Antibody Fv mutations at an arginine-bearing site on a putative restriction endonuclease

An arginine on one strand of the target, salt-bridged to the antibody and surrounded by its heavy-chain loops, marked the site studied here. The target was a putative restriction endonuclease domain-containing protein, possibly a single domain of it. All structures and binding outcomes below were computed, and none was measured.

Target sequence: MTVPDADRPHSRLGGSEDSFPGRLTEIVEGRVMTNPVQPFHGRTIQRLWSDLEGQLPSGWAVVSDVAFPFDDDNEFCPDLAVIPAEAEDENRSAYPADLIELVVEVVSPSSVRRDYEVKPSWYASRGIANYLVVDPLKGHCVTMWNPGPDGYRGRDVLPYGADLTIDSPLGKLRLDTARLPVDPKARHRS

Starting antibody: VH: EVQLVESGGGLVQPGGSLRLSCAASGFSIFLYEIHWVRQAPGKGLEWVASIDILLSKTSYADSVKGRFTISADTSKNTAYLQMNSLRAEDTAVYYCARNRLETSRSRSDPYGDGFDYWGQGTLVTVSS VL: DIQMTQSPSSLSASVGDRVTITCRASQSISNYLAWYQQKPGKAPKLLIYSASNLESGVPSRFSGSRSGTDFTLTISSLQPEDFATYYCQQQYRYPLTFGQGTKVEIK

The two are predicted to dock like this:
């Protein structure tokens, strides 16, 4: 069933070419942020996207780099989001975050604070059932579930290669992290 | 066996400073929220501060904001409460506590919050 | 800030009595409420989490319930070791807040 949401978010990023032409941007705590990335970031997204698409039930889609406004000071473009296919079919540049069943952020050097400190409480505040942080800088994943007003109540930290299964209303989603690339500079901290 | 042990309490003059320690064993403080709770003599419990190391988040009660700083050292598995500009009303027993946490292995278990382990407390007395 | 109003502030009871303690939140806190027991000179001990779930090792005579913003701790048959002070705490939103406590004394 597709019913227009009366509370459709108003995107502040839409329609402005002057801030950072040709770059993906977010608004985080009132600041316009760019996310310069490294090849491992894109490789990680590609592999996770492929794993997710193969497992989602009919009626659900994976989107990337689509805006989700939360308020005037916070509008995020997560690396991956799972939303209803009917919403995807409307082909909009922005959607209400309440539509997301699973949101995934792949950490880059410029996004560490956003992905770990800021975004969990915003994603949880919209009732997003699962938030996954995939961190090529440390070679681990953080899964978060059971959203509350100040963040998620459940979480686990899994090294790459461990069994990453997300229990969701869409079913159990298994992600293969064993061959995800890890930043060579993060390896040997002695 | 999960343990939390506070230390660093004592007698201090108003305006002074003190650092409390909360040494944890039987679990990693990297994975859990650590909280400080205080209890003035003959009074009830008051939440003071929390730290979530994984998510780099701290929170403070209004009564201590700007004067107290919570921190942690994961290599020592120890949390700290730096208390500056101390006042007579800061006199209390200070407890550290761990917030209960669901893990992926426990996804089917009843979920929820609550301080499931507490230290023995350390007394801070602020008087001239 | 969410205020937690606990009643009664104290009560006297005999071994074997059914005891109820109530805690009212100033706004909705869903089921994010914990109950603690504290004996003199000791740290608090978690009894109930998420309004109604019994913590491991806590006797089954303790139970918790919720009706809207009203929460109840019940001790079905009071035992000698249950004479203590009881606190509720909301964990819905920072700052985390406790009720003022209920002292349960021997009649």
């Amino acid at each position: 069933m597709t019913v227009p949401d009366a509370d459709r978010p108003h995107s502040r990023l839409g329609g402005s070419e002057d801030s950072f032409p040709g770059r993906l941007t977010e608004i985080v705590e009132g600041r316009v942020m760019t996310n310069p990335v490294q090849p491992f970031h894109g490789r990680t997204i590609q592999r996770l996207w492929s794993d997710l698409e193969g497992q989602l039930p009919s009626g659900w889609a994976v989107v990337s780099d689509v805006a989700f406004p939360f308020d005037d000071d916070n509008e995020f473009c997560p690396d991956l989001a799972v939303i209803p296919a009917e919403a995807e079919d409307e082909n909009r540049s922005a959607y209400p975050a309440d539509l997301i069943e699973l949101v995934v952020e792949v950490v880059s050097p410029s996004s560490v604070r956003r992905d770990y400190e800021v975004k969990p409480s915003w994603y949880a505040s919209r009732g997003i059932a699962n938030y996954l942080v995939v961190d090529p800088l440390k070679g681990h994943c953080v899964t978060m579930w059971n959203p509350g007003p100040d963040g998620y109540r459940g979480r686990d930290v899994l090294p790459y290669g461990a069994d990453l299964t997300i229990d969701s209303p869409l079913g159990k989603l298994r992600l293969d992290t064993a061959r995800l690339p890890v930043d060579p500079k993060a390896r040997h901290r002695s | 066996e999960v343990q939390l042990v506070e230390s660093g309490g004592g007698l201090v003059q108003p305006g002074g400073s003190l650092r409390l320690s909360c040494a944890a064993s039987g679990f990693s403080i990297f994975l859990y929220e650590i909280h400080w709770v205080r209890q003035a003599p003959g009074k009830g419990l008051e939440w003071v501060a929390s730290i979530d190391i994984l998510l780099s988040k701290t929170s403070y009660a209004d009564s201590v904001k700007g004067r107290f700083t919570i921190s942690a050292d994961t290599s020592k598995n120890t949390a700290y409460l730096q208390m500056n500009s101390l006042r007579a009303e800061d006199t209390a027993v200070y407890y550290c506590a761990r917030n209960r946490l669901e893990t992926s292995r426990s996804r089917s278990d009843p979920y929820g919050d609550g301080f499931d382990y507490w230290g023995q407390g350390t007394l801070v007395t602020v008087s001239s | 800030d969410i205020q937690m109003t606990q009643s009664p502030s104290s009560l006297s009871a005999s071994v074997g009595d059914r005891v109820t303690i109530t805690c009212r939140a100033s706004q909705s806190i869903s089921n994010y409420l914990a109950w603690y027991q504290q004996k003199p000179g000791k740290a608090p001990k978690l009894l109930i989490y998420s309004a109604s779930n019994l913590e491991s090792g806590v006797p089954s005579r303790f139970s918790g319930s919720r009706s809207g913003t009203d929460f109840t701790l019940t001790i079905s048959s009071l035992q000698p070791e249950d004479f203590a002070t009881y606190y509720c705490q909301q964990q819905y939103r920072y700052p985390l807040t406790f009720g003022q406590g209920t002292k349960v004394e021997i009649k």

Numbering runs sequentially along each chain, and residues without a heavy-chain or light-chain label belong to the target. The central arginine was Arg155, paired with heavy-chain Asp52. Nearby, Arg153 met both antibody chains, the Asn146–Asp150 loop faced mainly the light chain, and a helix carrying Tyr116 and Glu117 faced CDR-H2. Each round was compared with the parent sequence, the best design up to that point.

Round 1. Heavy-chain Phe30→Leu / light-chain Tyr32→Leu was inferior by the score. Heavy-chain position 30, in CDR-H1, only grazed Arg155 in either form. In CDR-L1, light-chain Leu32 still lay against Arg153 and also reached Pro149, but the backbone hydrogen bonds from CDR-L3 to Arg153 and Asp150 disappeared. The aromatic ring may have helped position Arg153, although neither mutation was tested alone.

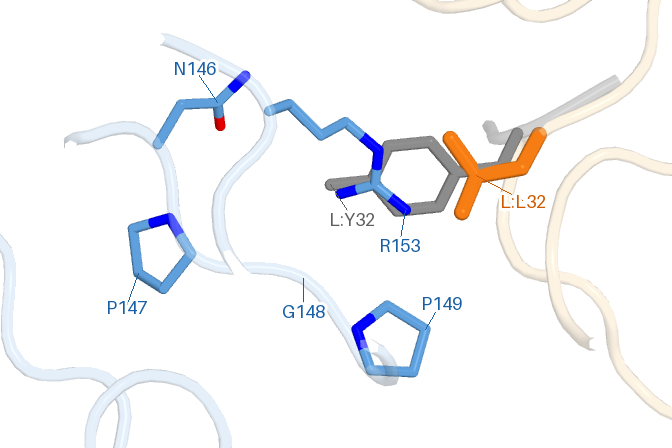
Light-chain Tyr32→Leu beside Pro149 and Arg153, with the old side chain gray, the new one orange and target residues blue. The close-ups each come from a single predicted structure, whose polar contacts are dashed; only those that persist from model to model count as bonds in the text.

Round 2. Heavy-chain Lys57→Tyr was predicted to weaken binding greatly. The CDR-H2 lysine had only skirted Glu117 and Ser121, and the variant could not be placed reliably. Such light contacts did not explain the loss, though a positive charge may suit the neighborhood of Glu117.

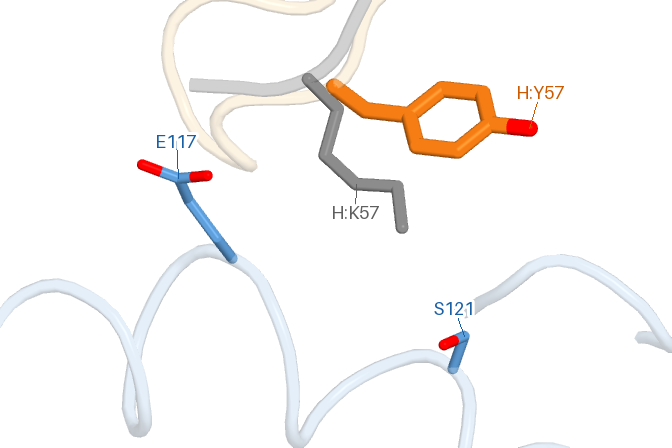
Heavy-chain Lys57→Tyr, overlaid on the parent pose, with Glu117 and Ser121.

Round 3. With light-chain Tyr32→Glu / Gln91→Ala, computed binding fell sharply. The tyrosine had rested on Arg153, and the CDR-L3 glutamine had hydrogen-bonded to it through the backbone. No dependable pose emerged, so offering this arginine an opposite charge was not enough in this combination.

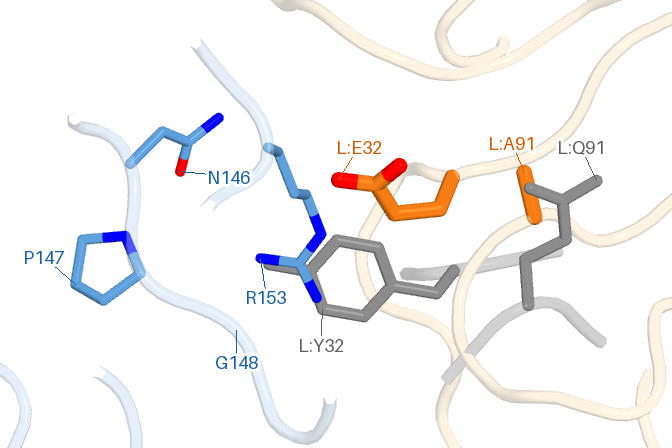
Light-chain Tyr32→Glu / Gln91→Ala with Asn146, Pro147, Gly148 and Arg153.

Round 4. Light-chain Tyr32→Arg left computed binding essentially unchanged, and the parent sequence was retained. The new arginine lay against Arg153 despite their like charges, while the CDR-L3 backbone bonds to Arg153 were lost. Flat guanidinium groups can stack, which may have let arginine stand in for the ring.

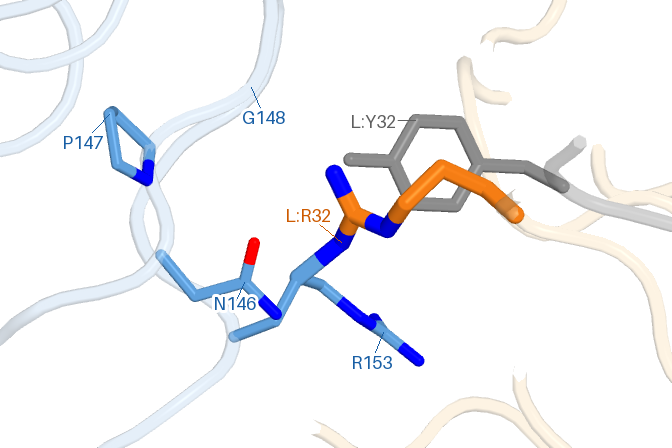
Light-chain Tyr32→Arg with Asn146, Pro147, Gly148 and Arg153.

Round 5. Heavy-chain Leu55→Phe proved far inferior by the score. The CDR-H2 leucine had nestled against Tyr116 and Met144, whereas the variant had no well-defined placement. Since phenylalanine is also hydrophobic, shape probably mattered here.

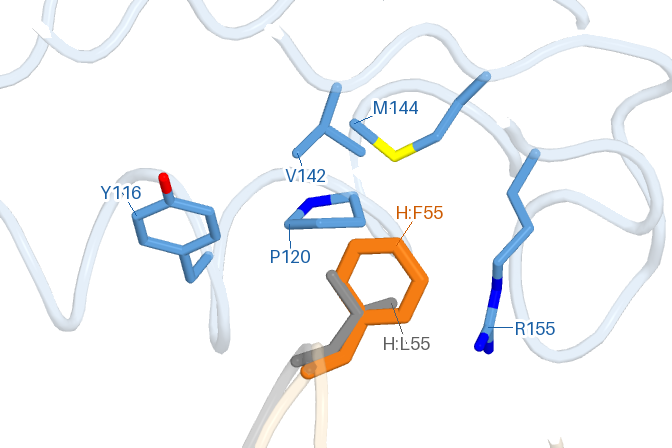
Heavy-chain Leu55→Phe among Tyr116, Pro120, Val142, Met144 and Arg155.

Round 6. Computed binding dropped steeply with heavy-chain Asp52→Tyr. The mutation replaced the CDR-H2 salt-bridge partner of Arg155 with a bulky neutral ring, and the pose became uncertain. Lost charge pairing, crowding or both could have been responsible.

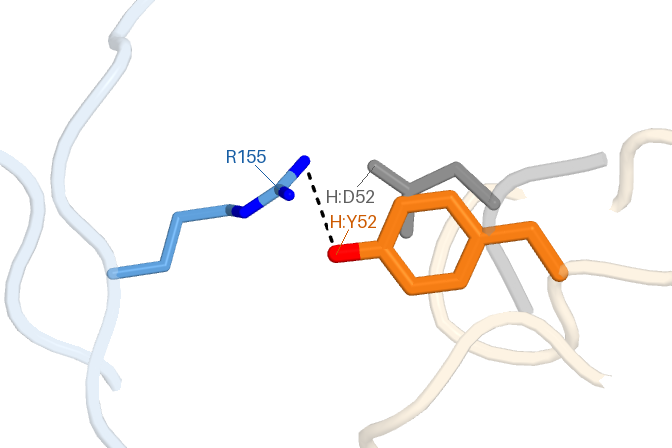
Heavy-chain Asp52→Tyr facing Arg155.

Round 7. Heavy-chain Ser56→Gly / Ser104→Arg was predicted to strengthen binding and became the parent sequence. In CDR-H3, heavy-chain Arg104 made a backbone hydrogen bond to Trp145, which the serine had only brushed. Heavy-chain Gly56 largely gave up contact with Glu117, while heavy-chain Lys57 gained a hydrogen bond to Ser121. Heavy-chain Leu101 and Glu102 lost contacts with Arg155. The loops appeared to have resettled, and the gain could not be assigned to either mutation.

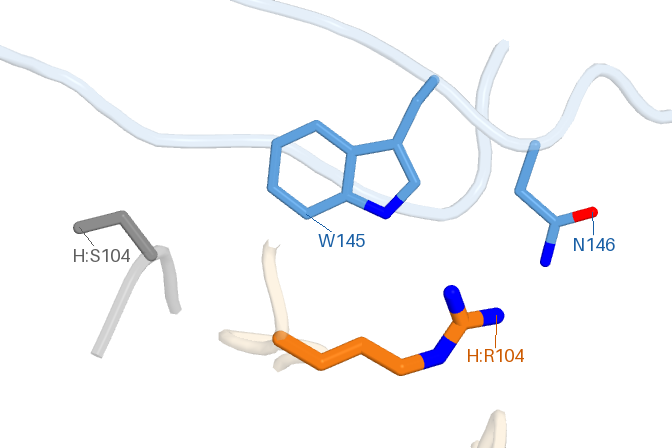
Heavy-chain Ser104→Arg with Trp145 and Asn146, the parent overlaid on the new pose.

Round 8. Heavy-chain Ser106→Arg / light-chain Tyr92→Lys sent computed binding far down. The CDR-H3 serine had hydrogen-bonded to Asp167, and the CDR-L3 tyrosine had covered Pro149 while its backbone bonded to Arg153. The variant lacked a trustworthy pose. Losing a ring against proline and adding positive charge near Arg153 were plausible causes, but the heavy-chain mutation could also have contributed.

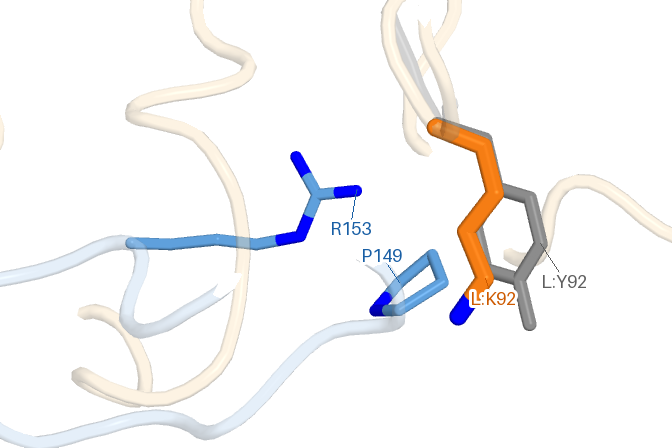
Light-chain Tyr92→Lys, overlaid on the parent pose, with Pro149 and Arg153.

Round 9. Heavy-chain Asp113→Ser / light-chain Tyr32→Trp was superior by the score and was carried forward. The tryptophan kept contact with Arg153 and spread across Asn146, Pro147 and Gly148. The CDR-H3 serine surrendered the salt bridge to Arg153, and heavy-chain Tyr111 gained a hydrogen bond to Asn146, while heavy-chain Leu55 left Met144. Broader coverage by the indole may have outweighed the lost charge pair, though the mutations were not separated.

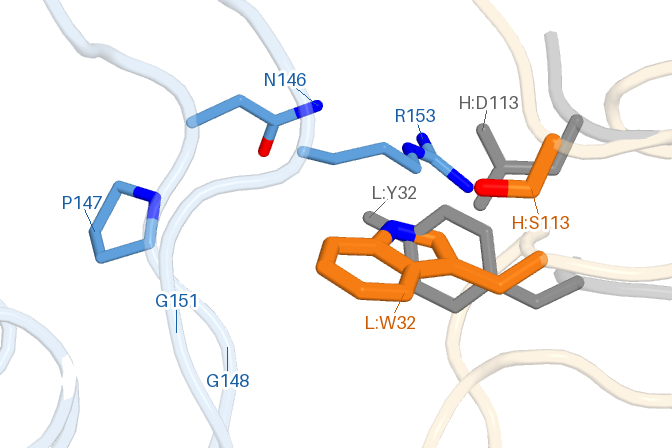
Light-chain Tyr32→Trp / heavy-chain Asp113→Ser with the Asn146–Gly148 segment, Gly151 and Arg153.

Round 10. Heavy-chain Leu31→Tyr / light-chain Trp32→Leu was predicted to weaken binding substantially. Heavy-chain Tyr31 preserved the CDR-H1 contact with Val157 and the backbone bond to Arg155. Light-chain Leu32, however, reached only Arg153 and left Asn146–Gly148 uncovered. As in round 1, this suggested a preference for a large flat side chain without isolating it.

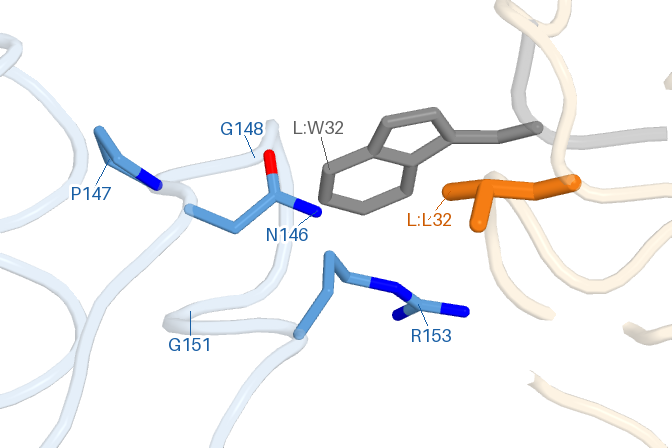
Light-chain Trp32→Leu with the Asn146–Gly148 segment, Gly151 and Arg153.

Round 11. For heavy-chain Asp52→Ala / Arg105→Leu, computed binding went down markedly. The aspartate had paired with Arg155 and the CDR-H3 arginine had leaned on Trp145, but neither replacement held a lasting contact. Heavy-chain Glu33 took over the salt bridge without rescuing the design. Together with round 6, this suggested that the placement of the acid mattered.

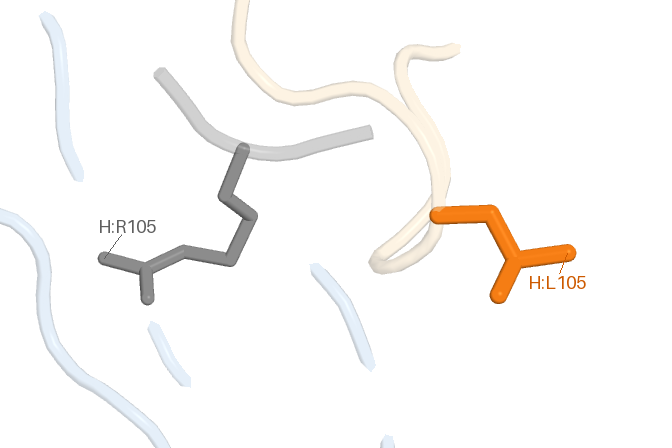
Heavy-chain Arg105→Leu, the parent overlaid on the new pose, with no target residue near enough to draw.

Round 12. Heavy-chain Phe30→Leu / Leu55→Ile was much inferior by the score. Heavy-chain position 30 stayed clear of the target. The isoleucine still touched Tyr116 but lacked the leucine's backbone-to-backbone hydrogen bond with Glu117, and heavy-chain Lys57 moved from Glu117 to the Asp150 backbone. Branching close to the backbone may have distorted CDR-H2, although an indirect effect of the other mutation remained possible.

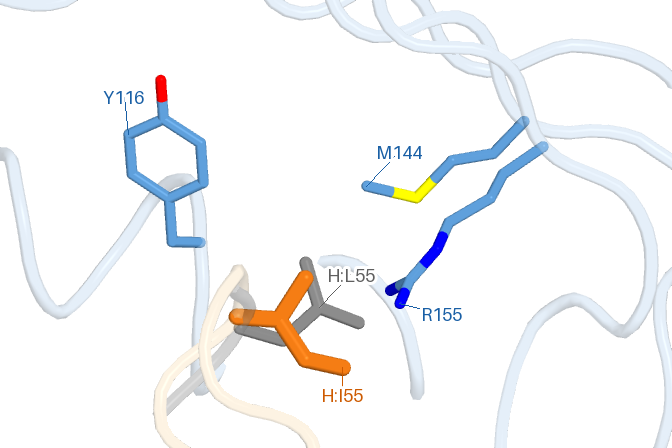
Heavy-chain Leu55→Ile with Tyr116, Met144 and Arg155.

Round 13. A large fall in computed binding followed heavy-chain Arg105→Met / light-chain Trp32→Glu. The methionine did not keep the contact with Trp145. The glutamate formed a salt bridge with Arg153 and touched Pro149, but abandoned Asn146–Gly148. The pose shifted, and light-chain Arg93 and Tyr94 lost their packing on Pro149 and Asp150. The new charge pair apparently could not offset these losses.

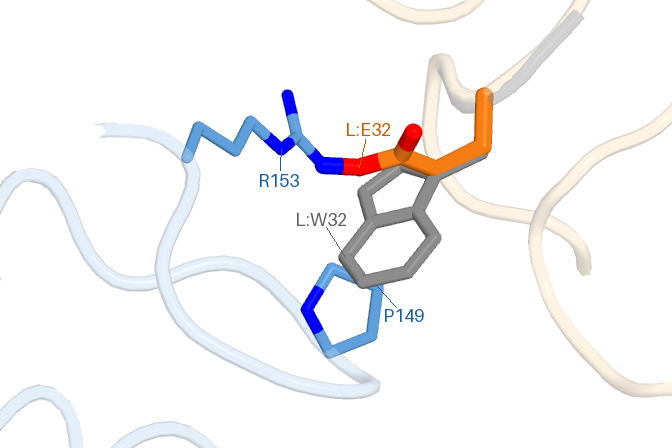
Light-chain Trp32→Glu with Pro149 and Arg153, the parent overlaid on the new pose.

Round 14. Heavy-chain Leu55→Glu was predicted to weaken binding severely. The leucine had sat against Tyr116 with its backbone bonded to Glu117, and the variant found no reliable pose. A carboxylate probably suited neither the nonpolar surface nor the neighboring acid. Along with the phenylalanine and isoleucine variants, this pointed to a need for both leucine's shape and its hydrophobicity.

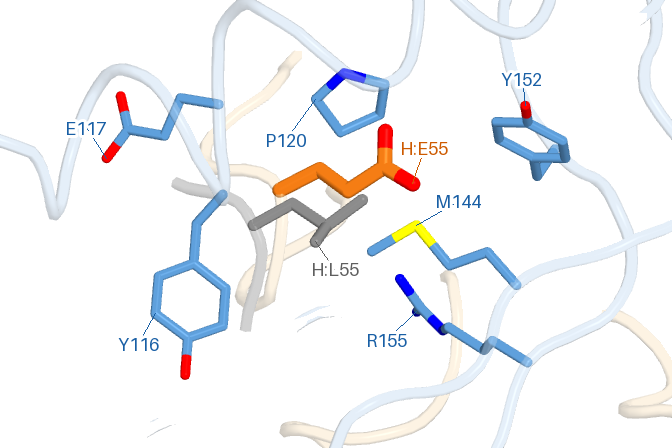
Heavy-chain Leu55→Glu with Tyr116, Glu117, Pro120, Met144, Tyr152 and Arg155.

Round 15. Heavy-chain Leu54→Tyr / Tyr111→Thr was far inferior by the score. The new CDR-H2 tyrosine kept contact with Val142, Arg155 and Val157, adding Tyr116 and a hydrogen bond to His140. The CDR-H3 threonine largely withdrew from Trp145, Asn146 and Arg153. Heavy-chain Leu31 and Lys57 also lost their packing on Val157 and Glu117, so the larger ring may have displaced its neighbors.

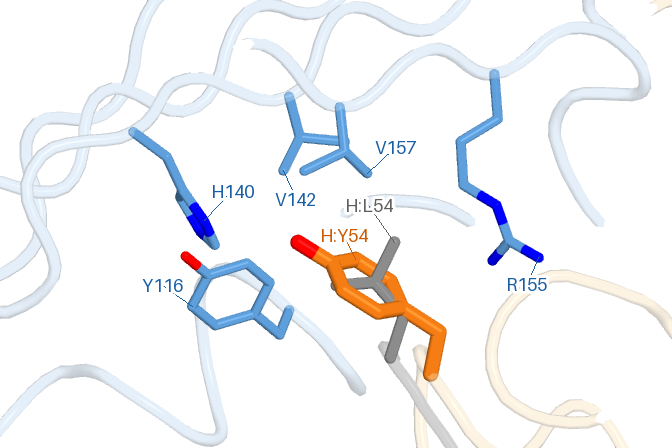
Heavy-chain Leu54→Tyr with Tyr116, His140, Val142, Arg155 and Val157.

Round 16. Heavy-chain Tyr111→Arg made little difference to computed binding and was not adopted. The arginine kept none of the tyrosine's contacts with Trp145, Asn146 and Arg153, but heavy-chain Glu102 gained hydrogen bonds to Trp145 and the Arg155 backbone. The ring's contacts thus seemed replaceable, making their loss an incomplete explanation for round 15.

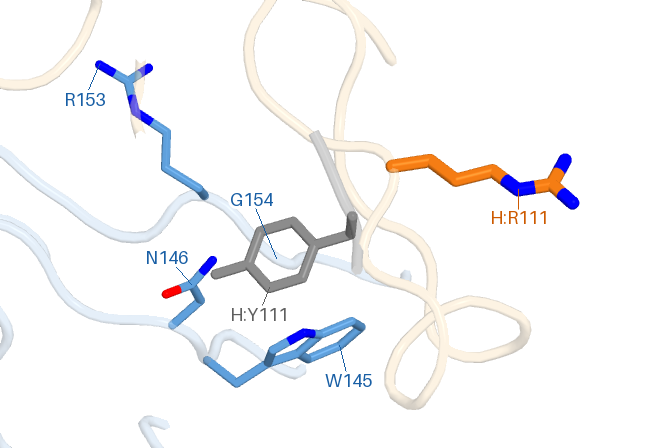
Heavy-chain Tyr111→Arg with Trp145, Asn146, Arg153 and Gly154.

Round 17. With heavy-chain Leu101→Phe, computed binding went up, and the mutation was kept. The CDR-H3 leucine had scarcely reached Arg155, whereas the phenylalanine pressed against it, possibly through a cation–π interaction. Heavy-chain Leu54 gained contact with Tyr116, and heavy-chain Leu55 with Pro120 and Arg155. This closer enclosure apparently outweighed the loss of hydrogen bonds from heavy-chain Leu31 and Tyr111 and of the contact between heavy-chain Arg107 and Asp167.

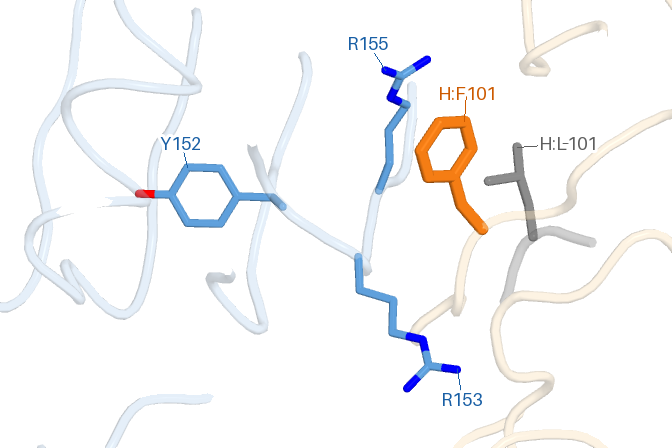
Heavy-chain Leu101→Phe with Tyr152, Arg153 and Arg155.

The round 17 design was the best overall, with a confidently modelled interface and far stronger predicted binding than the starting antibody. It carried heavy-chain Ser56→Gly / Leu101→Phe / Ser104→Arg / Asp113→Ser and light-chain Tyr32→Trp.

Final antibody: VH: EVQLVESGGGLVQPGGSLRLSCAASGFSIFLYEIHWVRQAPGKGLEWVASIDILLGKTSYADSVKGRFTISADTSKNTAYLQMNSLRAEDTAVYYCARNRFETRRSRSDPYGSGFDYWGQGTLVTVSS VL: DIQMTQSPSSLSASVGDRVTITCRASQSISNWLAWYQQKPGKAPKLLIYSASNLESGVPSRFSGSRSGTDFTLTISSLQPEDFATYYCQQQYRYPLTFGQGTKVEIK

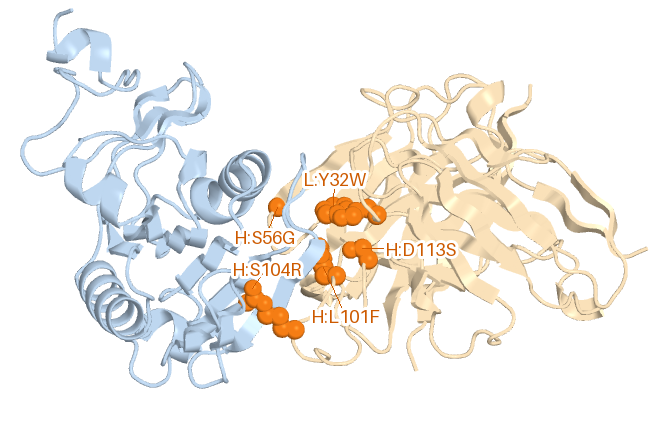
The final complex, with the target pale blue, the antibody pale orange and the mutated side chains as orange spheres.

Overall, the predictions favored pairing Arg155 with heavy-chain Asp52 and enclosing it with an aromatic ring at heavy-chain position 101 and leucines at heavy-chain positions 54 and 55, which also covered Tyr116. Heavy-chain Lys57 was preferred beside Glu117. Along the Trp145 and Arg153–Asp156 strands, the favored design used polar CDR-H3 residues, with heavy-chain Glu102, Thr103 and Arg104 supplying hydrogen bonds. Arg153 and the adjacent loop appeared to favor broad, flat side chains, with light-chain Trp32 over Asn146–Gly148 and light-chain Tyr92 on Pro149, while a salt bridge to Arg153 was dispensable. The predictions argued against replacing heavy-chain Asp52 or Leu55, or putting tyrosine at heavy-chain position 57. On the less direct evidence of paired mutations, they also disfavored leucine or glutamate at light-chain position 32 and nonpolar replacements for heavy-chain Arg105.